# Editing a nanobody against a helix-turn-helix protein

A phenylalanine is the only aromatic residue at this site on a helix-turn-helix domain-containing protein from the Terrabacteria group. Around it lie aliphatic and charged side chains from helices and adjoining loops. Every structure and every gain, loss or lack of change described here was calculated, not measured.

Target sequence: MSTTMNPEKRRAELAHFLRNRRSRLAPTQVGLPEAGRRRTPGLRREEVATLANVSVTWYTWLEQGRDIKVSVPVLEGIGRCIIVP

Starting nanobody: QVQLVESGGGSVQAGGSLRLSCAASGSISSITTMGWFRQAPGKEREGVAALLTRIGFPYYADSVKGRFTVSLDNAKNTVYLQMNSLKPEDTALYYCAASRELPYYLLDEEEYDYWGQGTQVTVSA

Predicted starting complex, target first:
């Protein structure tokens, strides 16, 4: 009944959240070796995708706010990457 | 089976703050999403906030964005709703809810499987 829901807005907010969270993580916080110098702070999309066991293309679509299906195992994988103990 | 127990409700004057708690117990490993809903007298129950618990993503109804914050304490299996700058129109019975499947519409009550009994919030002018 409520019409306050907006799927595009929810997807955009999730995309922004994910990008923001990965941009704040150092590789060592998620079990990656400390690389020498890095040109960009935070994790790259490829690194999150690898750690979460998804394709880089799929993860990129998620961060672009596309309407794609997200399974529970994928959520767990992403969570391990972006929610540091 | 999942049990949800809300607490922290009460009466405050407009401009005040309250923090609601929702302690989850039972078969909680299957839960993907926690939500807060509210029902004011004479109105339909409406979604207030939701949290994708596995990634910590919060989502809010427009009417509460910027004033309310949802968060999770994993160690206690407890979700919080911090309510700031309360207004009389926030007066309602507040419910905690949980879903096993990932909701497509995060604030749609029909997507939630488990419900608490509710805690009353009353905001006076």
């Amino acid at each position: 009944m409520s019409t306050t829901m907006n799927p595009e807005k929810r997807r955009a907010e999730l995309a922004h959240f994910l990008r923001n969270r990965r941009s704040r993580l150092a590789p060592t916080q998620v079990g990656l070796p400390e690389a020498g110098r890095r040109r960009t702070p935070g994790l790259r999309r490829e690194e999150v995708a690898t750690l979460a066991n998804v394709s880089v293309t799929w993860y990129t679509w998620l961060e672009q706010g596309r309407d794609i299906k997200v399974s529970v195992p994928v959520l767990e994988g992403i969570g391990r990457c972006i929610i540091v103990p | 089976q999942v049990q949800l127990v809300e607490s922290g409700g009460g009466s405050v004057q407009a401009g005040g703050s309250l923090r609601l708690s929702c302690a989850a117990s039972g078969s909680i490993s299957s839960i993907t999403t926690m939500g807060w809903f509210r029902q004011a007298p004479g109105k339909e129950r409406e979604g207030v906030a939701a949290l994708l618990t596995r990634i910590g993503f919060p989502y809010y109804a427009d009417s509460v964005k910027g004033r309310f914050t949802v968060s999770l304490d994993n160690a206690k299996n407890t979700v919080y709703l911090q309510m700031n700058s309360l207004k009389p129109e926030d007066t309602a019975l507040y419910y905690c809810a949980a879903s096993r499947e990932l909701p497509y519409y995060l604030l749609d009550e029909e997507e939630y499987d488990y419900w608490g009994q509710g805690t009353q919030v009353t905001v006076s002018a």

Nanobody positions are numbered sequentially, and all edits were to the nanobody. At the start, its CDR2 lay against target E13, L14, F17, L75, E76 and I78, while CDR3 reached target M5, P7 and R10. Each step was compared with the baseline, the best design so far.

## Step 1: I55->V, F57->M, Y104->I

With I55->V, F57->M and Y104->I, predicted binding was greatly reduced, and no reliable complex emerged. In CDR2, I55 had contacted target L75 and I78, and F57 had covered target E13, L14 and F17. In CDR3, Y104 had hydrogen-bonded to target R10 and D67. A shorter side chain and the loss of both rings may have left the interface underfilled.

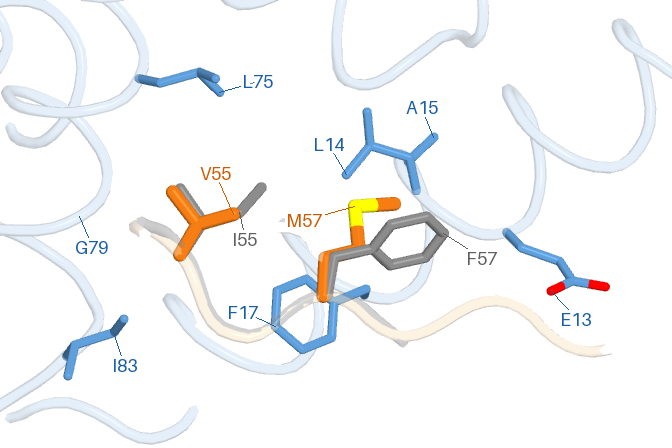
I55->V and F57->M overlaid on the baseline pose near target F17 and L75, with old side chains gray, new ones orange and target residues blue. Only one of the repeated predictions is pictured each time, with dashes for its possible hydrogen bonds; a bond that most other predictions lack is treated as absent in the text.

## Step 2: T32->I, G56->L, Y104->D

T32->I, G56->L and Y104->D gave a far better predicted binder, which became the baseline. In CDR1, I32 rested against target V72, and in CDR2, L56 met target I83; their predecessors had only grazed these residues. D104 gave up the tyrosine's hydrogen bonds and only brushed target R10. Added hydrophobic contact plausibly drove the gain, although no edit was tested alone.

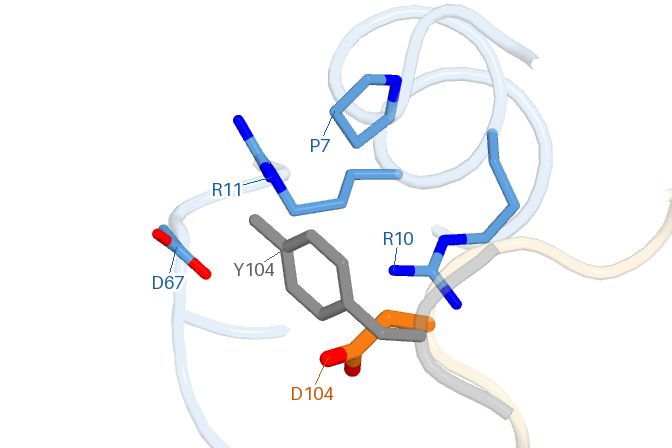
Y104->D beside target P7, R10, R11 and D67.

## Step 3: L52->W, F57->W, L102->M

The predicted effect of L52->W, F57->W and L102->M was strongly negative, with no dependable pose. L52 in CDR2 had touched target L75, and L102 in CDR3 target V70. Bulky tryptophans at both 52 and 57 may have crowded the surface around target L14.

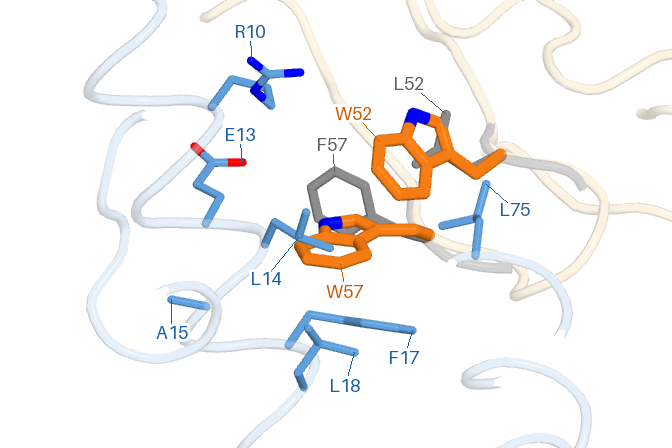
L52->W and F57->W superimposed on the baseline pose near target L14, F17 and L75.

## Step 4: I32->N, R54->N, D108->L

I32->N, R54->N and D108->L were expected to hurt badly, and the binder could not be placed with confidence. R54 in CDR2 had lain against target L75 and formed a salt bridge with target E76. Asparagine cannot supply that charge, and at 32 it is a polar partner for target V72. D108 in CDR3 had made no lasting contact.

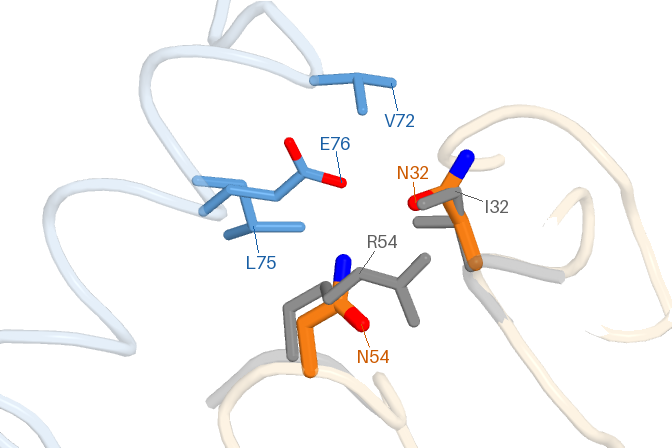
I32->N and R54->N on the baseline pose beside target V72, L75 and E76.

## Step 5: L56->M, L106->Q, L107->F

L56->M, L106->Q and L107->F made a poorer predicted binder. M56 still reached target I83. In CDR3, however, Q106 lost the leucine's packing against target R10, and F107 did not keep contact with target M5. A looser hold on the target's N-terminal region may explain the decline.

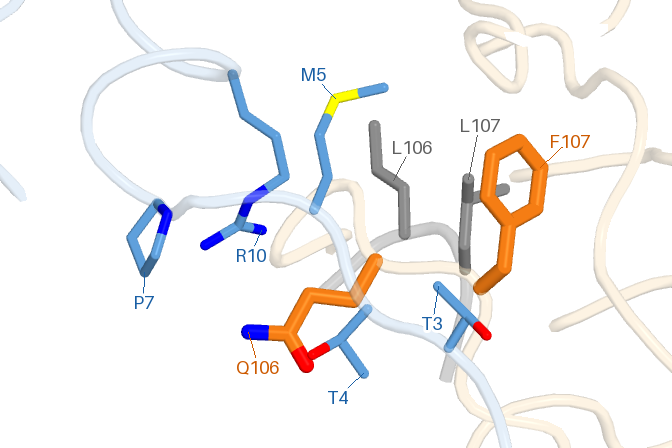
L106->Q and L107->F near target M5, P7 and R10.

## Step 6: L102->R, D104->I, Y105->R

Predicted binding fell steeply after L102->R, D104->I and Y105->R, leaving no credible pose. L102 had contacted target V70, and Y105 target M5 and P7. The edits put charges against these nonpolar residues and made CDR3 more positive near target R10, both plausible penalties.

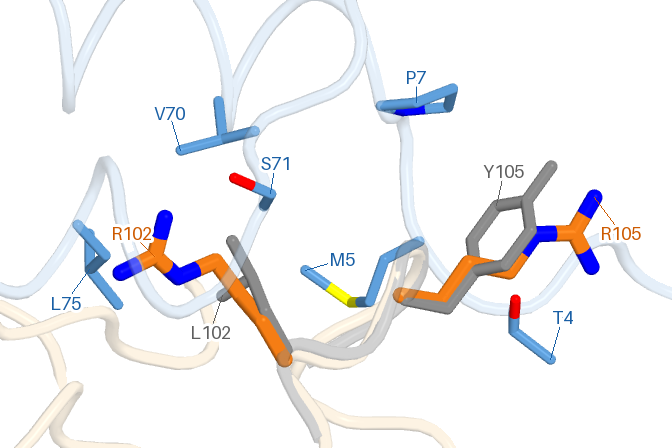
L102->R and Y105->R overlaid on the baseline pose near target M5, P7 and V70.

## Step 7: L52->E, I55->L, Y59->F

L52->E, I55->L and Y59->F left predicted binding essentially unchanged, so the baseline stayed. E52 still touched target L75, perhaps through its methylene groups. L55 kept target L75, I78 and I82 but lost F17. The ring of F59 lay against target R10 and E13 as the tyrosine had, and also reached K9, suggesting that the hydroxyl was dispensable here.

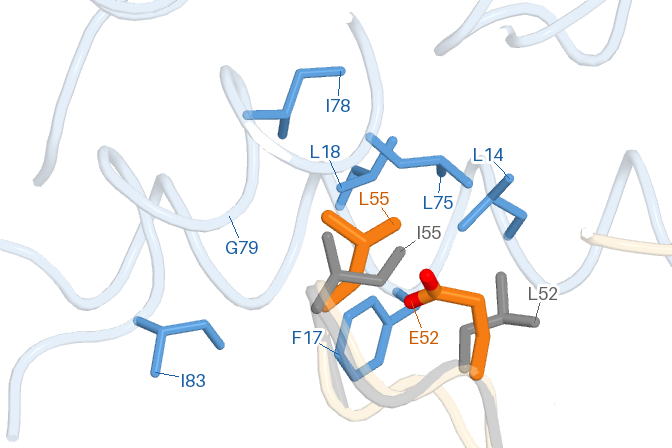
I55->L and L52->E near target L14, F17, L75 and I78.

## Step 8: L102->D, P103->W, D104->S

For L102->D, P103->W and D104->S, the predicted effect was neutral, and none was kept. D102 lost target V70, but W103 spread across target R10, L14, V70 and L75, where proline had only skimmed R10. S104 made a backbone hydrogen bond with target R10. The new contacts may have offset the missing leucine.

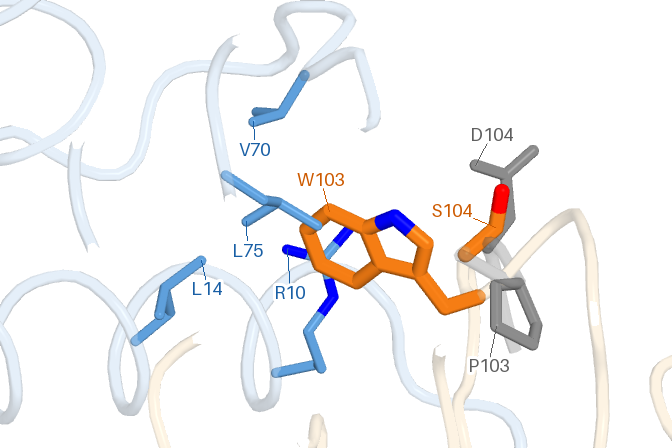
P103->W and D104->S beside target R10, L14, V70 and L75.

## Step 9: I32->V, L56->V, L107->V, D108->N

Combining I32->V, L56->V, L107->V and D108->N reduced predicted binding. The valines kept their respective partners, target V72, I83 and M5, and N108 stayed off the interface. The contacts did not explain the loss, although smaller side chains may have buried less surface.

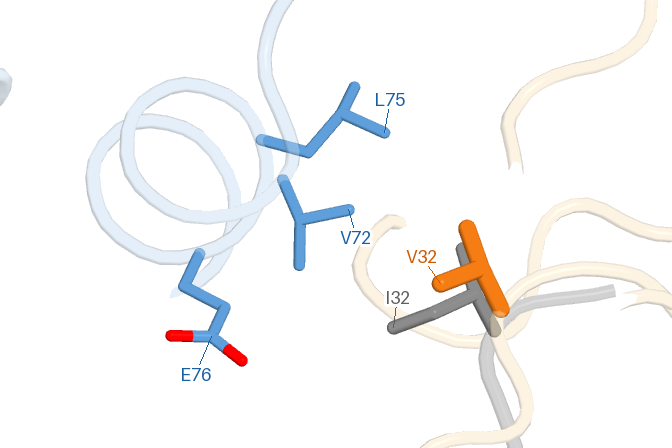
I32->V beside target V72, L75 and E76.

## Step 10: R54->N, I55->V, D104->S

R54->N, I55->V and D104->S produced a much poorer predicted binder. N54 remained against target L75 and E76, but without the salt bridge. V55 kept target I78 and I82 while losing F17 and L75, and S104 made only glancing contact. Because serine had been tolerated in step 8, the CDR2 edits were the likelier cause.

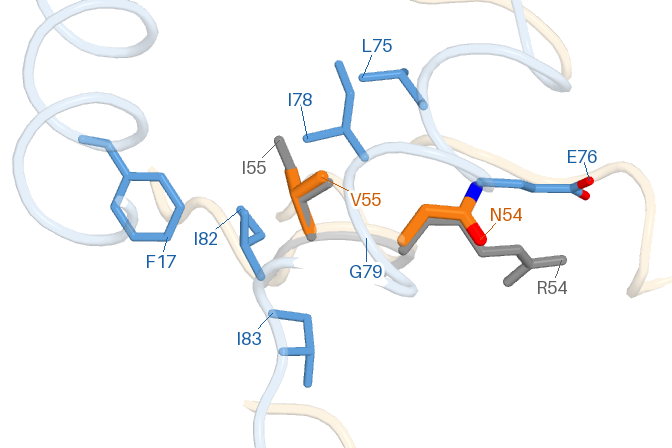
I55->V and R54->N near target F17, L75, E76 and I78.

## Step 11: I55->N, D104->G, Y105->V, L107->M

The predicted effect of I55->N, D104->G, Y105->V and L107->M was heavily negative, and the pose became uncertain. I55 had sat among target F17, L75, I78 and I82, a nonpolar setting ill suited to an amide. Valine at 105 also removed the ring that had covered target M5 and P7.

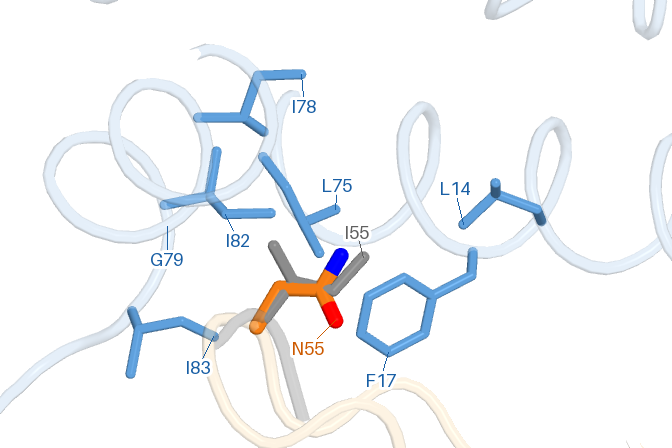
I55->N superimposed on the baseline pose among target F17, L75, I78 and I82.

## Step 12: R54->S, F57->K, Y105->N

R54->S, F57->K and Y105->N sharply reduced predicted binding, with no trustworthy complex. Serine removed the charge facing target E76, and asparagine the ring facing target P7. Lysine could in principle pair with target E13, but would be a poor cover for L14 and F17.

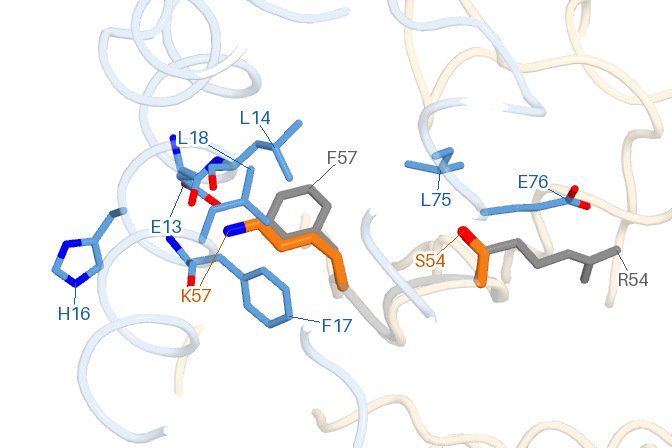
R54->S and F57->K on the baseline pose near target E13, F17 and E76.

## Step 13: R54->L, F57->E, D104->N

A far poorer predicted binder resulted from R54->L, F57->E and D104->N, again without a settled pose. Leucine might suit target L75 but cannot pair with E76. Glutamate at 57 would bring a like charge toward target E13 and a carboxylate toward the hydrophobic patch.

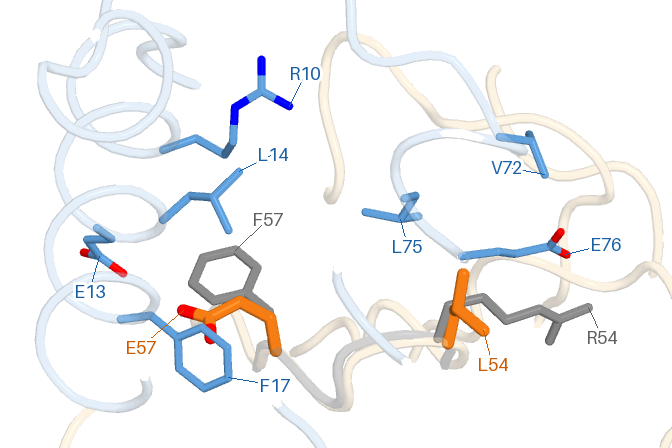
R54->L and F57->E overlaid on the baseline pose near target E13, F17 and E76.

## Step 14: R54->N, F57->L, D108->S

R54->N, F57->L and D108->S were expected to hurt severely, and no convincing complex formed. Leucine kept position 57 nonpolar but lacked the flat ring that had met target L14 and F17. The simultaneous removal of the charge facing target E76 prevented a separate verdict on it.

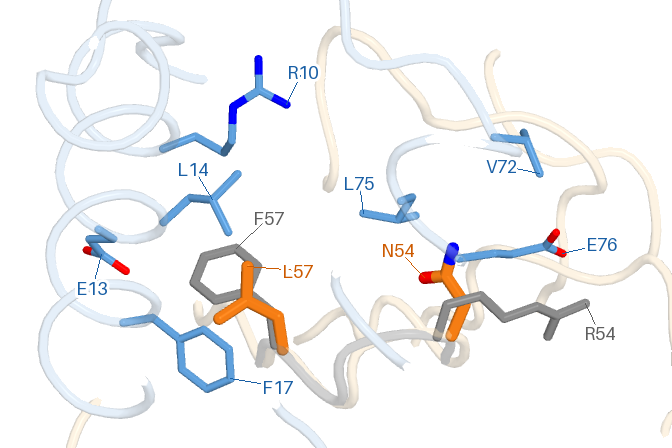
F57->L and R54->N on the baseline pose beside target L14, F17 and E76.

## Step 15: L56->W, F57->N, L102->V, P103->H

With L56->W, F57->N, L102->V and P103->H, predicted binding was much reduced and the placement unreliable. The edits added bulk opposite target I83, put a small polar group opposite target L14 and F17, and shortened the side chain reaching target V70. Like every other variant lacking F57, this one also carried other edits that could share the blame.

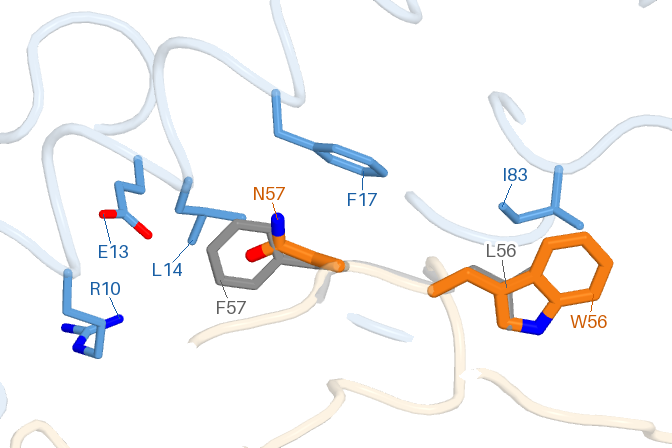
F57->N and L56->W near target L14, F17 and I83.

## Step 16: R54->K, S99->V, L107->F

R54->K, S99->V and L107->F improved predicted binding and formed the new baseline. K54 preserved the salt bridge with target E76, F107 contacted target M5, and V99 in CDR3 had no stable target partner.

The pose shifted: I32 gained target S71 and L75, and L52 reached target L14. Meanwhile L56 left target I83, P58 left target F17, and framework K65 lost its salt bridge with target E13. The reseating may account for the gain. F107 had missed target M5 in step 5, so its contribution seemed to depend on context.

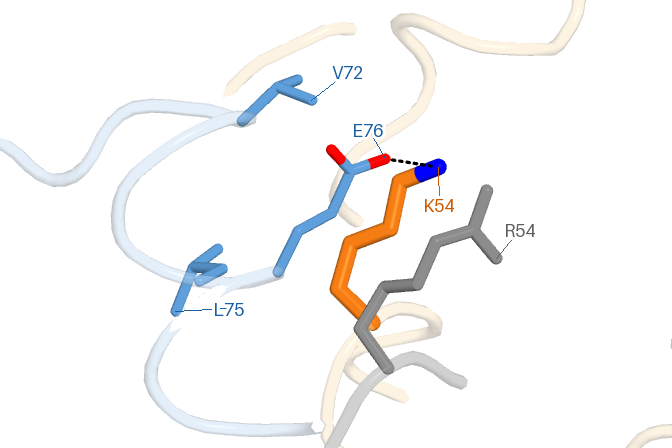
R54->K beside target V72, L75 and E76.

## Step 17: L52->I, P58->A, L106->I, E110->K

L52->I, P58->A, L106->I and E110->K yielded a better predicted binder, and all were carried forward. I52 added target L75 to its contact with L14, I106 added target M5 to R10, and L56 regained target I83. Neither A58 nor K110 engaged the target steadily. The isoleucines may have fitted better, though indirect effects on loop shape could not be excluded.

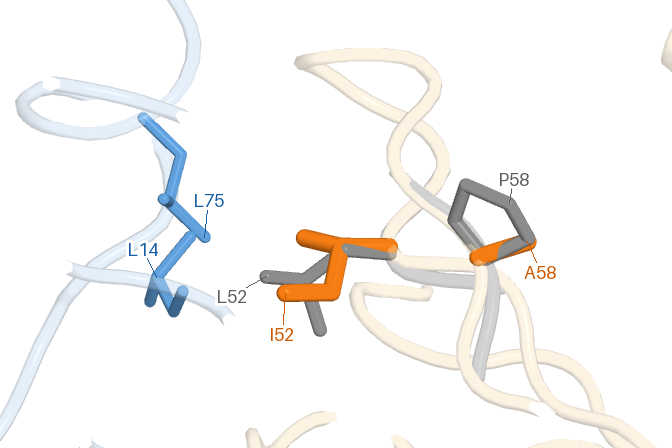
L52->I and P58->A with target L14 and L75.

## Step 18: I32->V, I52->F, L56->W

The predicted effect of I32->V, I52->F and L56->W was markedly negative. V32 lost target V72, F52 traded target L75 for R10, and W56 still touched target I83. I55 also lost target L75, and the salt bridge from framework D62 to target K9 broke. The larger rings may have pushed CDR2 out of position.

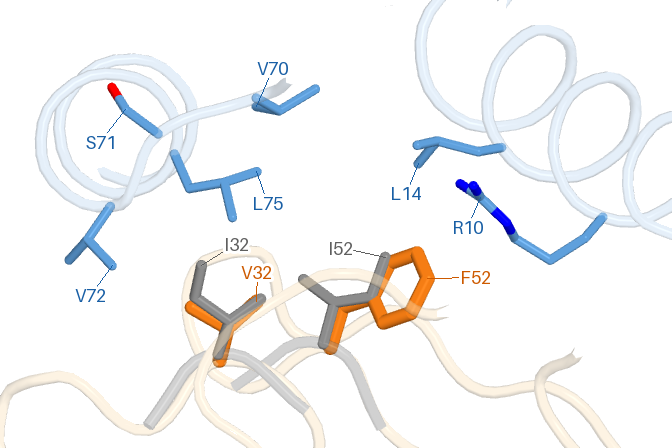
I32->V and I52->F near target R10, L14, V72 and L75.

## Step 19: I52->L, D104->G, Y105->F

After I52->L, D104->G and Y105->F, predicted binding was about the same, and the baseline was retained. L52 lost target L75, while F105 kept target P7. Glycine removed a salt bridge that D104 had by now formed with target R10, but also its like-charge approach to target D67. Those effects may have cancelled.

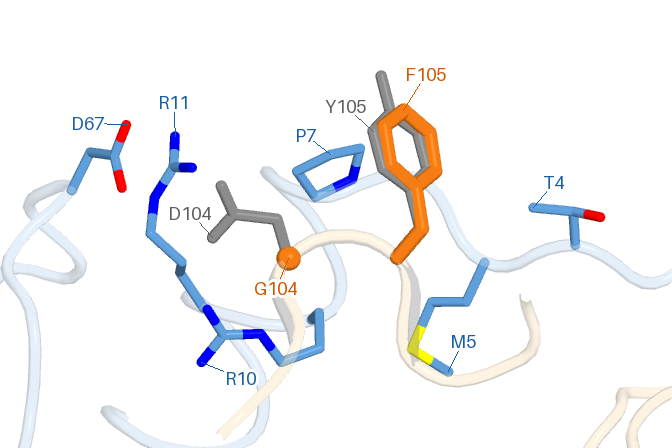
D104->G and Y105->F near target P7, R10 and D67.

## The final design

The best design came from step 17 and combined the edits of steps 2, 16 and 17. It was a far better predicted binder than the start, with a confidently modelled interface.

Final nanobody: QVQLVESGGGSVQAGGSLRLSCAASGSISSIITMGWFRQAPGKEREGVAALITKILFAYYADSVKGRFTVSLDNAKNTVYLQMNSLKPEDTALYYCAAVRELPDYIFDEKEYDYWGQGTQVTVSA

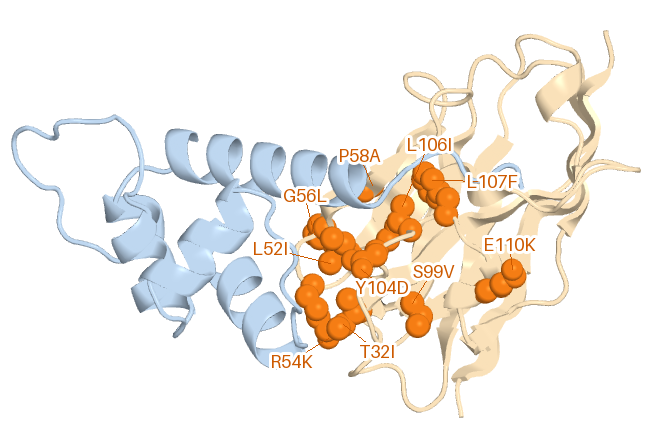
The final complex, with the target pale blue, the binder pale orange and side chains that differ from the start as orange spheres.

## What the predictions favor

Because edits came in groups, these preferences are inferences. The predictions favor a CDR2-centred interface, with phenylalanine at binder position 57 over target L14 and F17, and isoleucine or leucine at 55 against target L75 and I78. Position 54 appears to need lysine or arginine for target E76. Isoleucine at 32 and 52 and leucine at 56 suit the surrounding target residues V72, L75 and I83.

Toward the target's N-terminus, the predictions favor aromatic rings at binder positions 59 and 105, against target R10 and P7 respectively, and hydrophobic side chains at 106 and 107 for target M5. Position 104 tolerated aspartate, serine and glycine. In the final model, framework D62 and K65 paired with target K9 and E13.

The predictions argue against replacing F57, removing the positive charge at 54, shortening 32 or 55, placing large rings at 52 or 56, and adding arginines at 102 and 105.